# Substitutions in a nanobody designed against a Bosea carrier domain-containing protein

The target, a carrier domain-containing protein from Bosea, has the sequence: MSELNEAEASLVERLLDIIAREGLVDRAKLEMSADVTDIGLSQDDLTLVGNAIEREFDRDMLHDDALHACKSVRELIELIAGRVAETDTPLPNSPGA

The starting nanobody, numbered sequentially along the chain like the target, is: QVQLVESGGGVVQTGDSLMLSCTVSGHVSDSYALGWFRQTPRKQREFVAAITLKYDILIYGNSVKGRFTVSRDNAKNMVYLRMNSLKPEDTAVYFCAVIRLLAGPNISPDNVLYWGQGTQVTVSS

Structure prediction before any mutation:
Amino acid sequence: MSELNEAEASLVERLLDIIAREGLVDRAKLEMSADVTDIGLSQDDLTLVGNAIEREFDRDMLHDDALHACKSVRELIELIAGRVAETDTPLPNSPGA
Amino acid sequence: QVQLVESGGGVVQTGDSLMLSCTVSGHVSDSYALGWFRQTPRKQREFVAAITLKYDILIYGNSVKGRFTVSRDNAKNMVYLRMNSLKPEDTAVYFCAVIRLLAGPNISPDNVLYWGQGTQVTVSS
């Protein structure tokens, strides 16, 4: 009832905003089926996007190899949303563990 | 008023597949997700899987990734959970849910606006 009227931005909308900002891509071009290279997101851009997302959520959770393997905006969003949704677990092979 | 009705639960063997269905009645904003949680005795409800309504983004809990698939049929207002390679530890009551996804450390029951009544899934060893 009251929760259906909340104006808070969804996780996916936040992720799209970050990708557009850091990747210097028109937000309107971020269609789910779009190929990341066709819309101008280089591998370097994807690394910068990943760093910005890690700062936003204060978590080291995105590997460049995984980001660079995404071919579409959908794949990129699903990778990131899946990592954001996970419990706050240290990266594998953490030093001192 | 939003109502969620689950079906498809039952008793199956380890390694079997099972599909759960959820009928969604009422208006749900496309800024939300539809999905599934599960609960065993003495534990909090655990996030299983979700599909967002505007973009159909799929999100899975770590324990089910690669084995479970969430999907939906917009025309029928249905959300589904296909469960493959079932294990005894998947035994739980499964709840359909309307979920408000927030940028947080995980998806938790606090993100749920509406719950279904639950359907029991029992996986025999």

All structures are computed rather than measured, and every statement about binding rests on a prediction of the interface.

1. The first variant combines Y55V, N106E and Y114L. Binder Y55, in CDR2, packs against target V12, E13, L16 and M32, with hydrogen bonds to E13 and, through its backbone, to R74. In CDR3, N106 rests on target T87, while Y114 has no steady contact. Computed binding falls sharply, and no reliable pose emerges. Valine lacks both the reach and the hydroxyl of tyrosine, which makes Y55V the likeliest cause. The starting nanobody remains the working design.

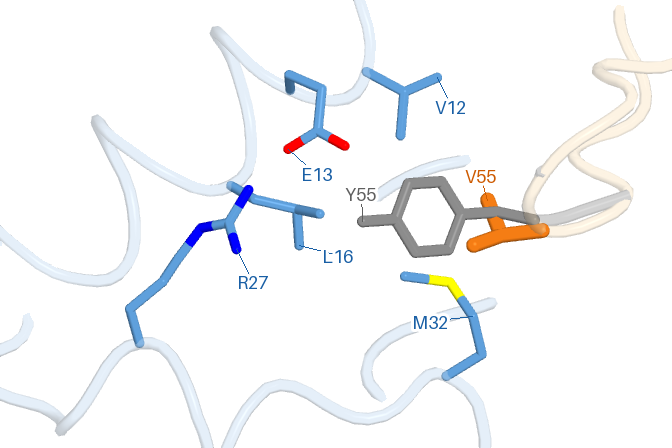
Y55V, overlaid on the earlier pose near target V12, E13, L16 and M32, with the old side chain gray, the new one orange and target residues blue. Dashes in these pictures mark polar contacts in a single prediction; a bond that most other predictions lack is treated as absent in the text.

2. Y32I, I57L and R100N alter one residue in each CDR. Binder Y32 grazes target E6, I57 packs against V12, M32, I77 and E78, and R100 lies on E6 and forms a salt bridge with E8. The variant is predicted to bind far more weakly and cannot be placed with confidence. Leucine branches farther from the backbone than isoleucine and may fit poorly between the target helices, although the lost salt bridge could also matter.

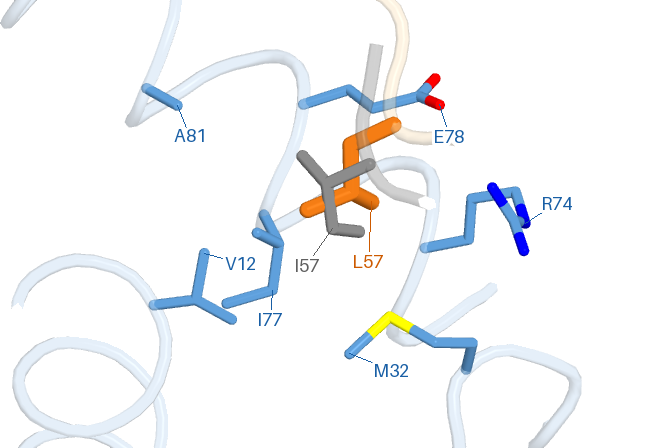
I57L with target V12, M32, I77 and E78.

3. L58R accompanies three CDR3 substitutions, A103N, P105G and N106R. Binder L58 packs on target E78 and hydrogen-bonds to it through the backbone. A103 lies against target R14 and F57, the P105 backbone bonds to R59, and N106 touches T87. Computed binding goes up, and this becomes the working design. R58 keeps both contacts with E78 and adds a salt bridge, despite the like charge of target R74 nearby. R106 still packs on T87, whereas N103 and G105 only brush the target. The new ion pair is a plausible source of the gain, but it is not tested alone.

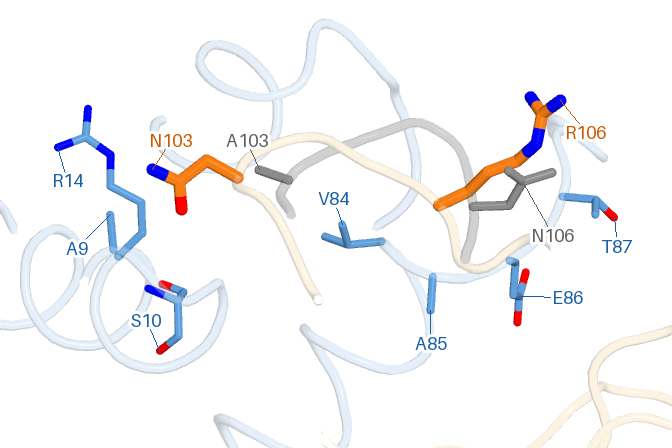
N106R and A103N with target A9, R14, A85, E86 and T87.

4. S31T, K54R, R58Y and L102R come next. Binder K54 and R58 form salt bridges with target E13 and E78, respectively; S31 lightly touches E8 and S10, and L102 grazes L11. The variant underperforms badly in silico, yielding no dependable pose. Tyrosine cannot replace the ion pair with E78, and the bulky, charged R102 may sit poorly beside target L11, but either explanation is tentative.

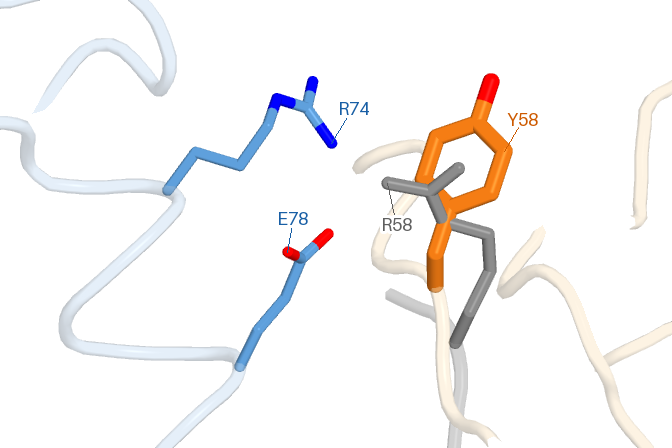
R58Y with target R74 and E78.

5. Y55R, R58N and R100L change the tyrosine lying on target V12, L16 and M32, the arginine paired with E78, and an arginine that now only skims E6 and A7. Computed binding drops steeply, and the complex has no well-defined arrangement. Arginine at 55 could in principle pair with target E13, but it would bring a charge onto a largely nonpolar patch. Losing the E78 salt bridge may compound the cost.

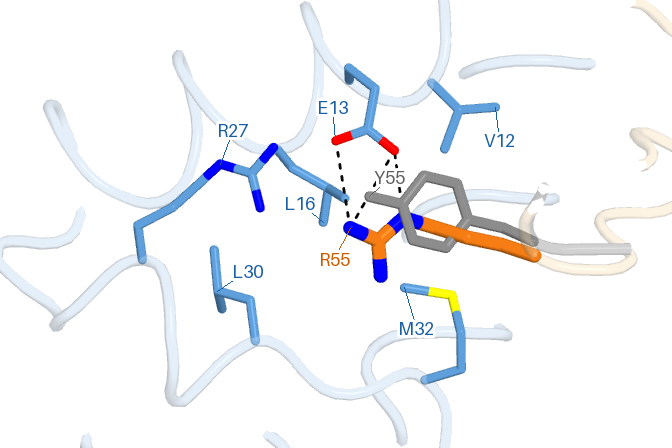
Y55R with target V12, E13, L16 and M32.

6. In the variant with D56I, R100I and R106Q, the original residues are D56, whose backbone bonds to target R74, the lightly engaged R100, and R106, which packs on T87. It is predicted to bind more weakly. I56 preserves the backbone bond, I100 makes no steady contact, and Q106 hydrogen-bonds to the backbone of target E86. Removing an acid near target R74 may be unfavorable, as may removing two arginines from the partner of an acidic protein, but the contacts do not settle the cause.

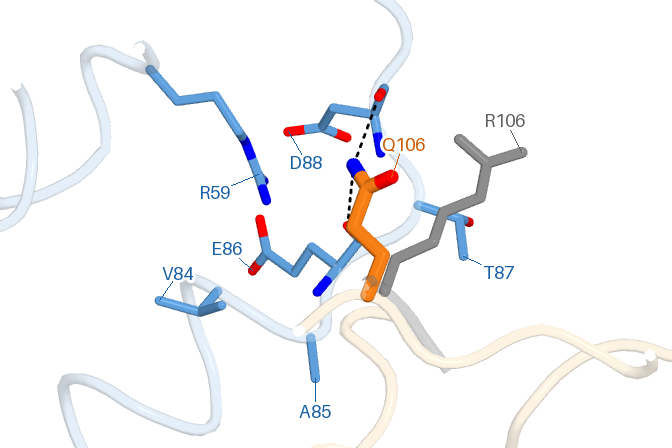
R106Q with target A85, E86 and T87.

7. R58T is combined with N103A and G104N. Binder R58 holds the salt bridge to target E78, while N103 brushes A9, R14 and F57, and G104 brushes F57 and R59. Computed binding is essentially unchanged, and the working design is retained. T58 hydrogen-bonds to E78 through both side chain and backbone. A103 packs on target A9 and R14 and makes backbone bonds to both, while N104 stays peripheral and binder I107 loses its backbone bond to target A85. Gains and losses may cancel, and a neutral hydrogen bond may partly replace the salt bridge.

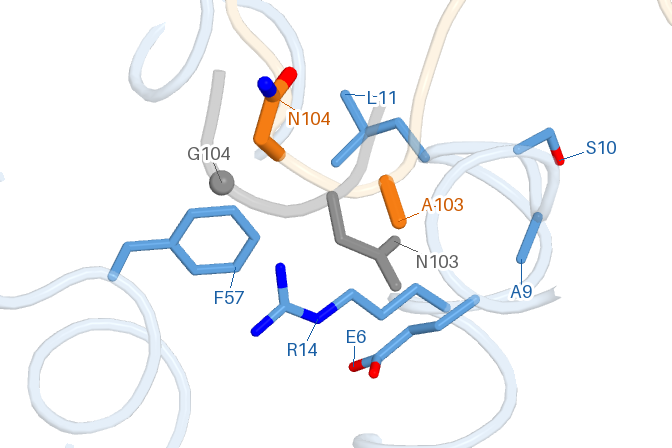
N103A and G104N with target A9, R14 and F57.

8. Y55W, L101W and G104N enlarge three side chains. Y55 packs into the patch around target V12 and bonds to E13, whereas L101 and G104 have only glancing contacts, with L11 and with F57 and R59. This variant underperforms the working design in silico. W55 still covers V12, L16 and M32 but loses the packing and hydrogen bond with E13. W101 gains packing on target L11 and A81, and N104 remains marginal. A large ring thus appears to preserve the pose, while the tyrosine hydroxyl may supply something that extra bulk cannot.

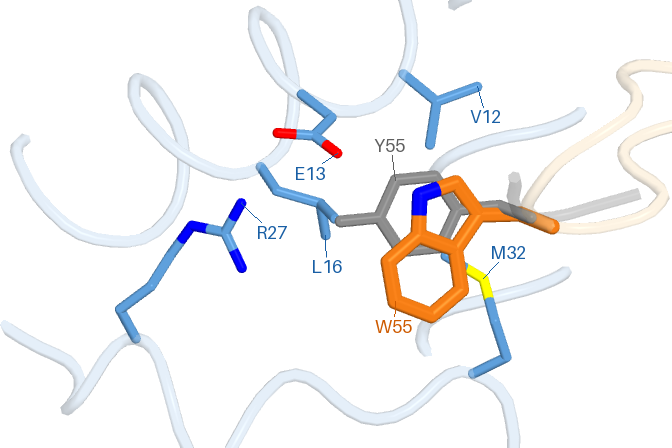
Y55W with target V12, E13, L16 and M32.

9. K54S, G104D and G105T replace the lysine paired with target E13 and two CDR3 glycines that skim F57, R59 and V84. Computed binding goes down. S54 has no steady partner, and D104 and T105 barely reach the target. The lost salt bridge is one candidate cause; another is that the loop needs glycine's conformational freedom.

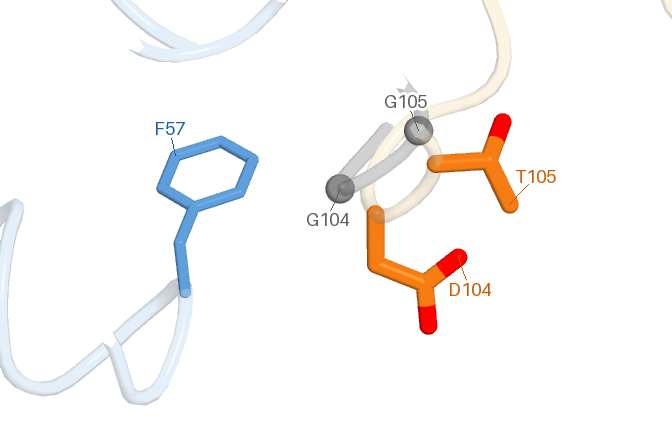
G104D and G105T with target F57.

10. K54N, Y55W and G104Y alter both binder residues that bond to target E13, along with the glycine near F57. The variant is predicted to bind more weakly. N54 merely grazes E13, and W55 again packs on V12, L16 and M32 without bonding to it. Y104 finds only slight contact with target R14, E56 and F57, and binder I107 loses its backbone bond to A85. Leaving E13 without either partner may account for part of the decline.

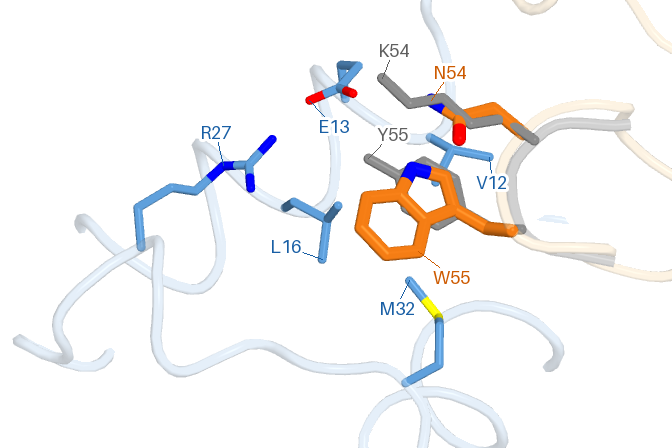
Y55W and K54N with target V12, E13, L16 and M32.

11. T52L, K54E and L101T act on residues that lightly touch target V12, pair with E13 and graze L11, respectively. Computed binding declines. L52 now packs on V12, E54 faces the like charge of E13, and T101 still grazes L11. The pose shifts: binder I59 gains target G82, but I57 loses V12 and I107 loses its backbone bond to A85. The larger L52 may displace I57, and charge repulsion is another possible cause.

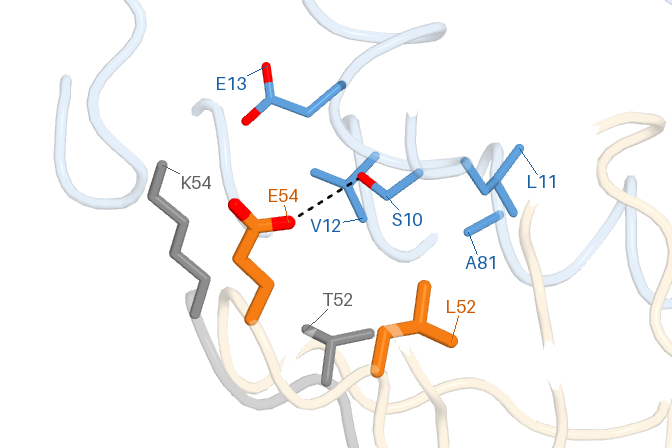
K54E and T52L with target L11, V12 and E13.

12. K54E appears again, with S29D and R100P. Binder K54 is salt-bridged to target E13, S29 in CDR1 has no steady contact, and R100 skims E6 and A7. The variant is predicted to bind more tightly and becomes the working design. The contacts do not explain this, since D29 and P100 have no steady partners and E54 sits near the like-charged E13. Proline may stiffen CDR3 usefully. The lysine salt bridge is evidently dispensable here, which shifts suspicion in variants 9 and 11 toward the other substitutions.

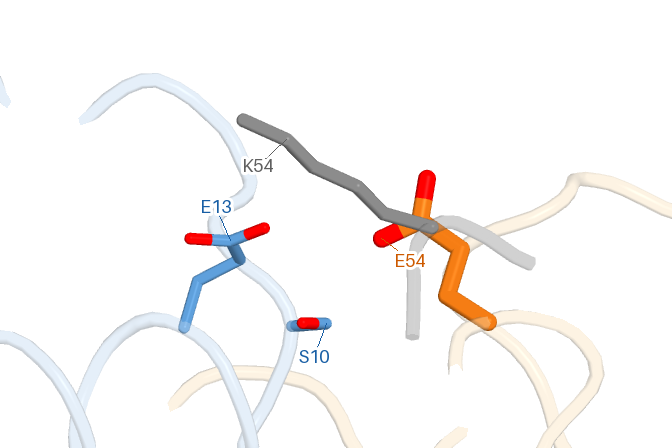
K54E with target S10 and E13.

13. R58L, N103S and S108T replace the arginine paired with target E78, an asparagine grazing R14 and a serine with no steady contact. In silico, the variant underperforms. L58 retains packing and the backbone bond with E78 but cannot form a salt bridge. S103 makes backbone bonds to target A9 and R14, and T108 packs on T87. These additions do not compensate, which suggests that a polar partner for E78, whether arginine or the threonine of variant 7, counts for more.

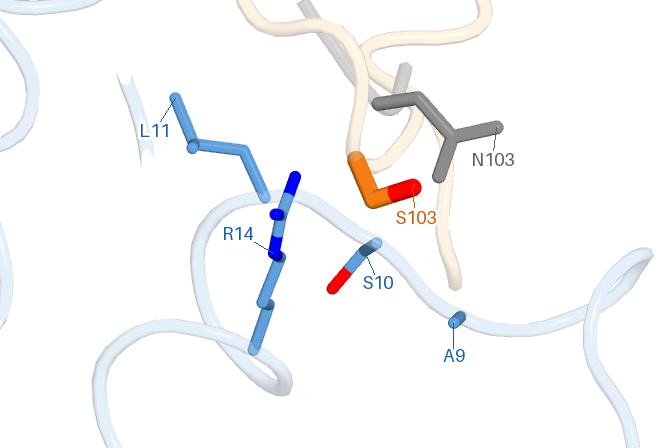
N103S with target A9, S10, L11 and R14.

14. R58D, L101D and I107T follow. R58 pairs with target E78, L101 lightly touches L11, and I107 packs on A85 while sharing a backbone hydrogen bond with it. Binding is predicted to be much weaker, with no credible pose. Aspartate at 58 would face the like charge of E78, and the other two substitutions put polar groups against nonpolar target residues. All three could contribute.

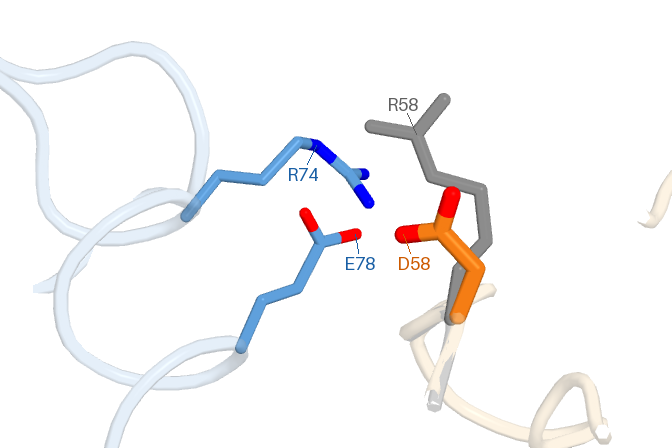
R58D, overlaid on the earlier pose, with target R74 and E78.

15. E54L, Y55E and I107D change the glutamate near target E13, the tyrosine covering V12, L16 and M32, and the isoleucine on A85. Computed binding goes down sharply, and the prediction settles on no pose. Two hydrophobic contact residues have become acids, with E55 also likely to repel target E13. Those changes are more plausible causes than E54L.

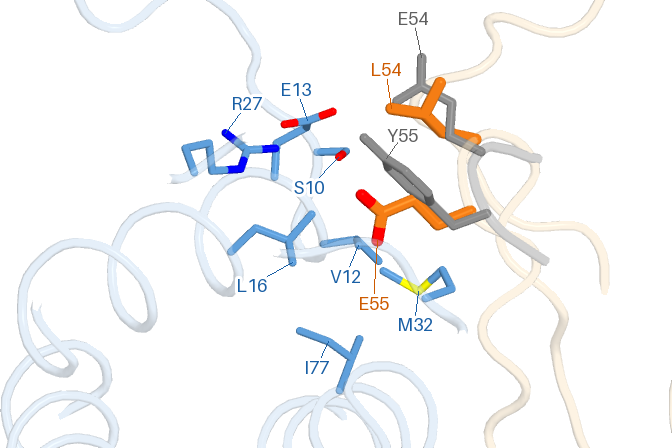
Y55E and E54L, overlaid on the earlier pose, with target V12, E13, L16 and M32.

16. L53I, I57V and L102G are tested together. Binder L53 has no steady contact, I57 packs on target V12, I77 and E78, and L102 brushes E8 and A9. The variant outperforms the working design in silico and replaces it. V57 keeps all three packing partners, while I53 and G102 have none. Valine retains the β-branch that leucine lacked in variant 2 and may fit more comfortably, or glycine may relax CDR3. No new contact at these positions explains the gain.

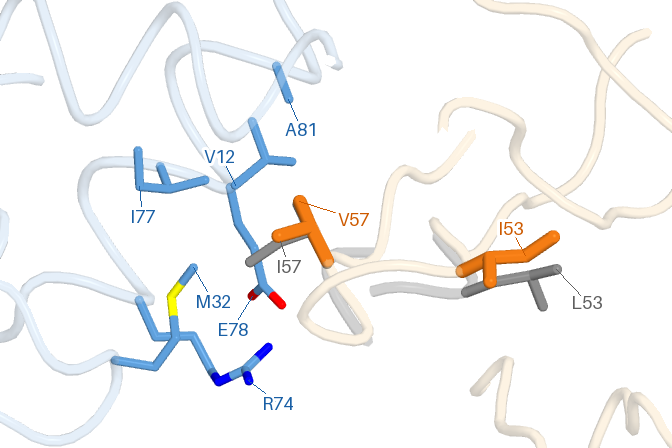
I57V and L53I with target V12, I77 and E78.

Variant 16 is the best design overall, carrying forward the substitutions of variants 3 and 12 along with its own. It has a confidently modelled interface and is predicted to bind far more tightly than the starting nanobody. Its sequence is: QVQLVESGGGVVQTGDSLMLSCTVSGHVDDSYALGWFRQTPRKQREFVAAITIEYDVRIYGNSVKGRFTVSRDNAKNMVYLRMNSLKPEDTAVYFCAVIPLGNGGRISPDNVLYWGQGTQVTVSS

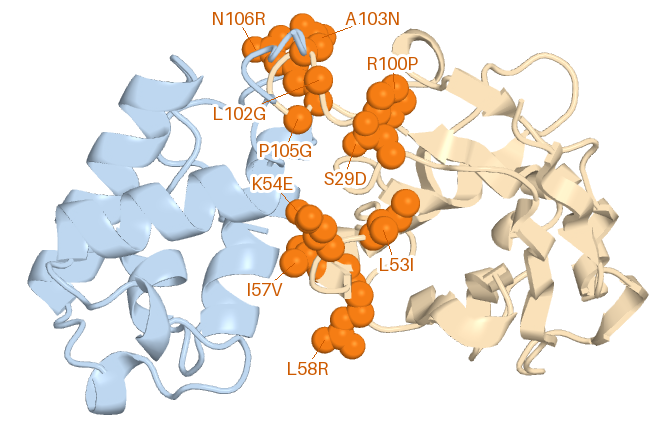
The final complex, with the target pale blue, the binder pale orange and side chains that differ from the start as orange spheres.

The predictions favor a binder anchored by CDR2, although no substitution was tested alone. Binder position 55 is best served by tyrosine, which covers target V12, L16 and M32 and bonds to E13. Position 57 suits a compact, β-branched hydrophobic residue against target V12, I77 and E78. Position 58 favors arginine to pair with E78, with threonine a possible alternative. Backbone bonds from binder 55 and 56 to target R74, and from 58 to E78, support this core.

Around it, the favored design places nonpolar I59, L101 and I107 on target A81, L11 and A85, and small S31 and T52 on S10 and V12. Binder R106 ends up packed against target R59 despite their like charges, and position 54 need not be positive. The predictions disfavor variants with small or charged residues at 55, an acid at 58, or polar residues at 107. Extra bulk at 52 or 104 and added contacts at 103 bring no computed benefit in the combinations tried.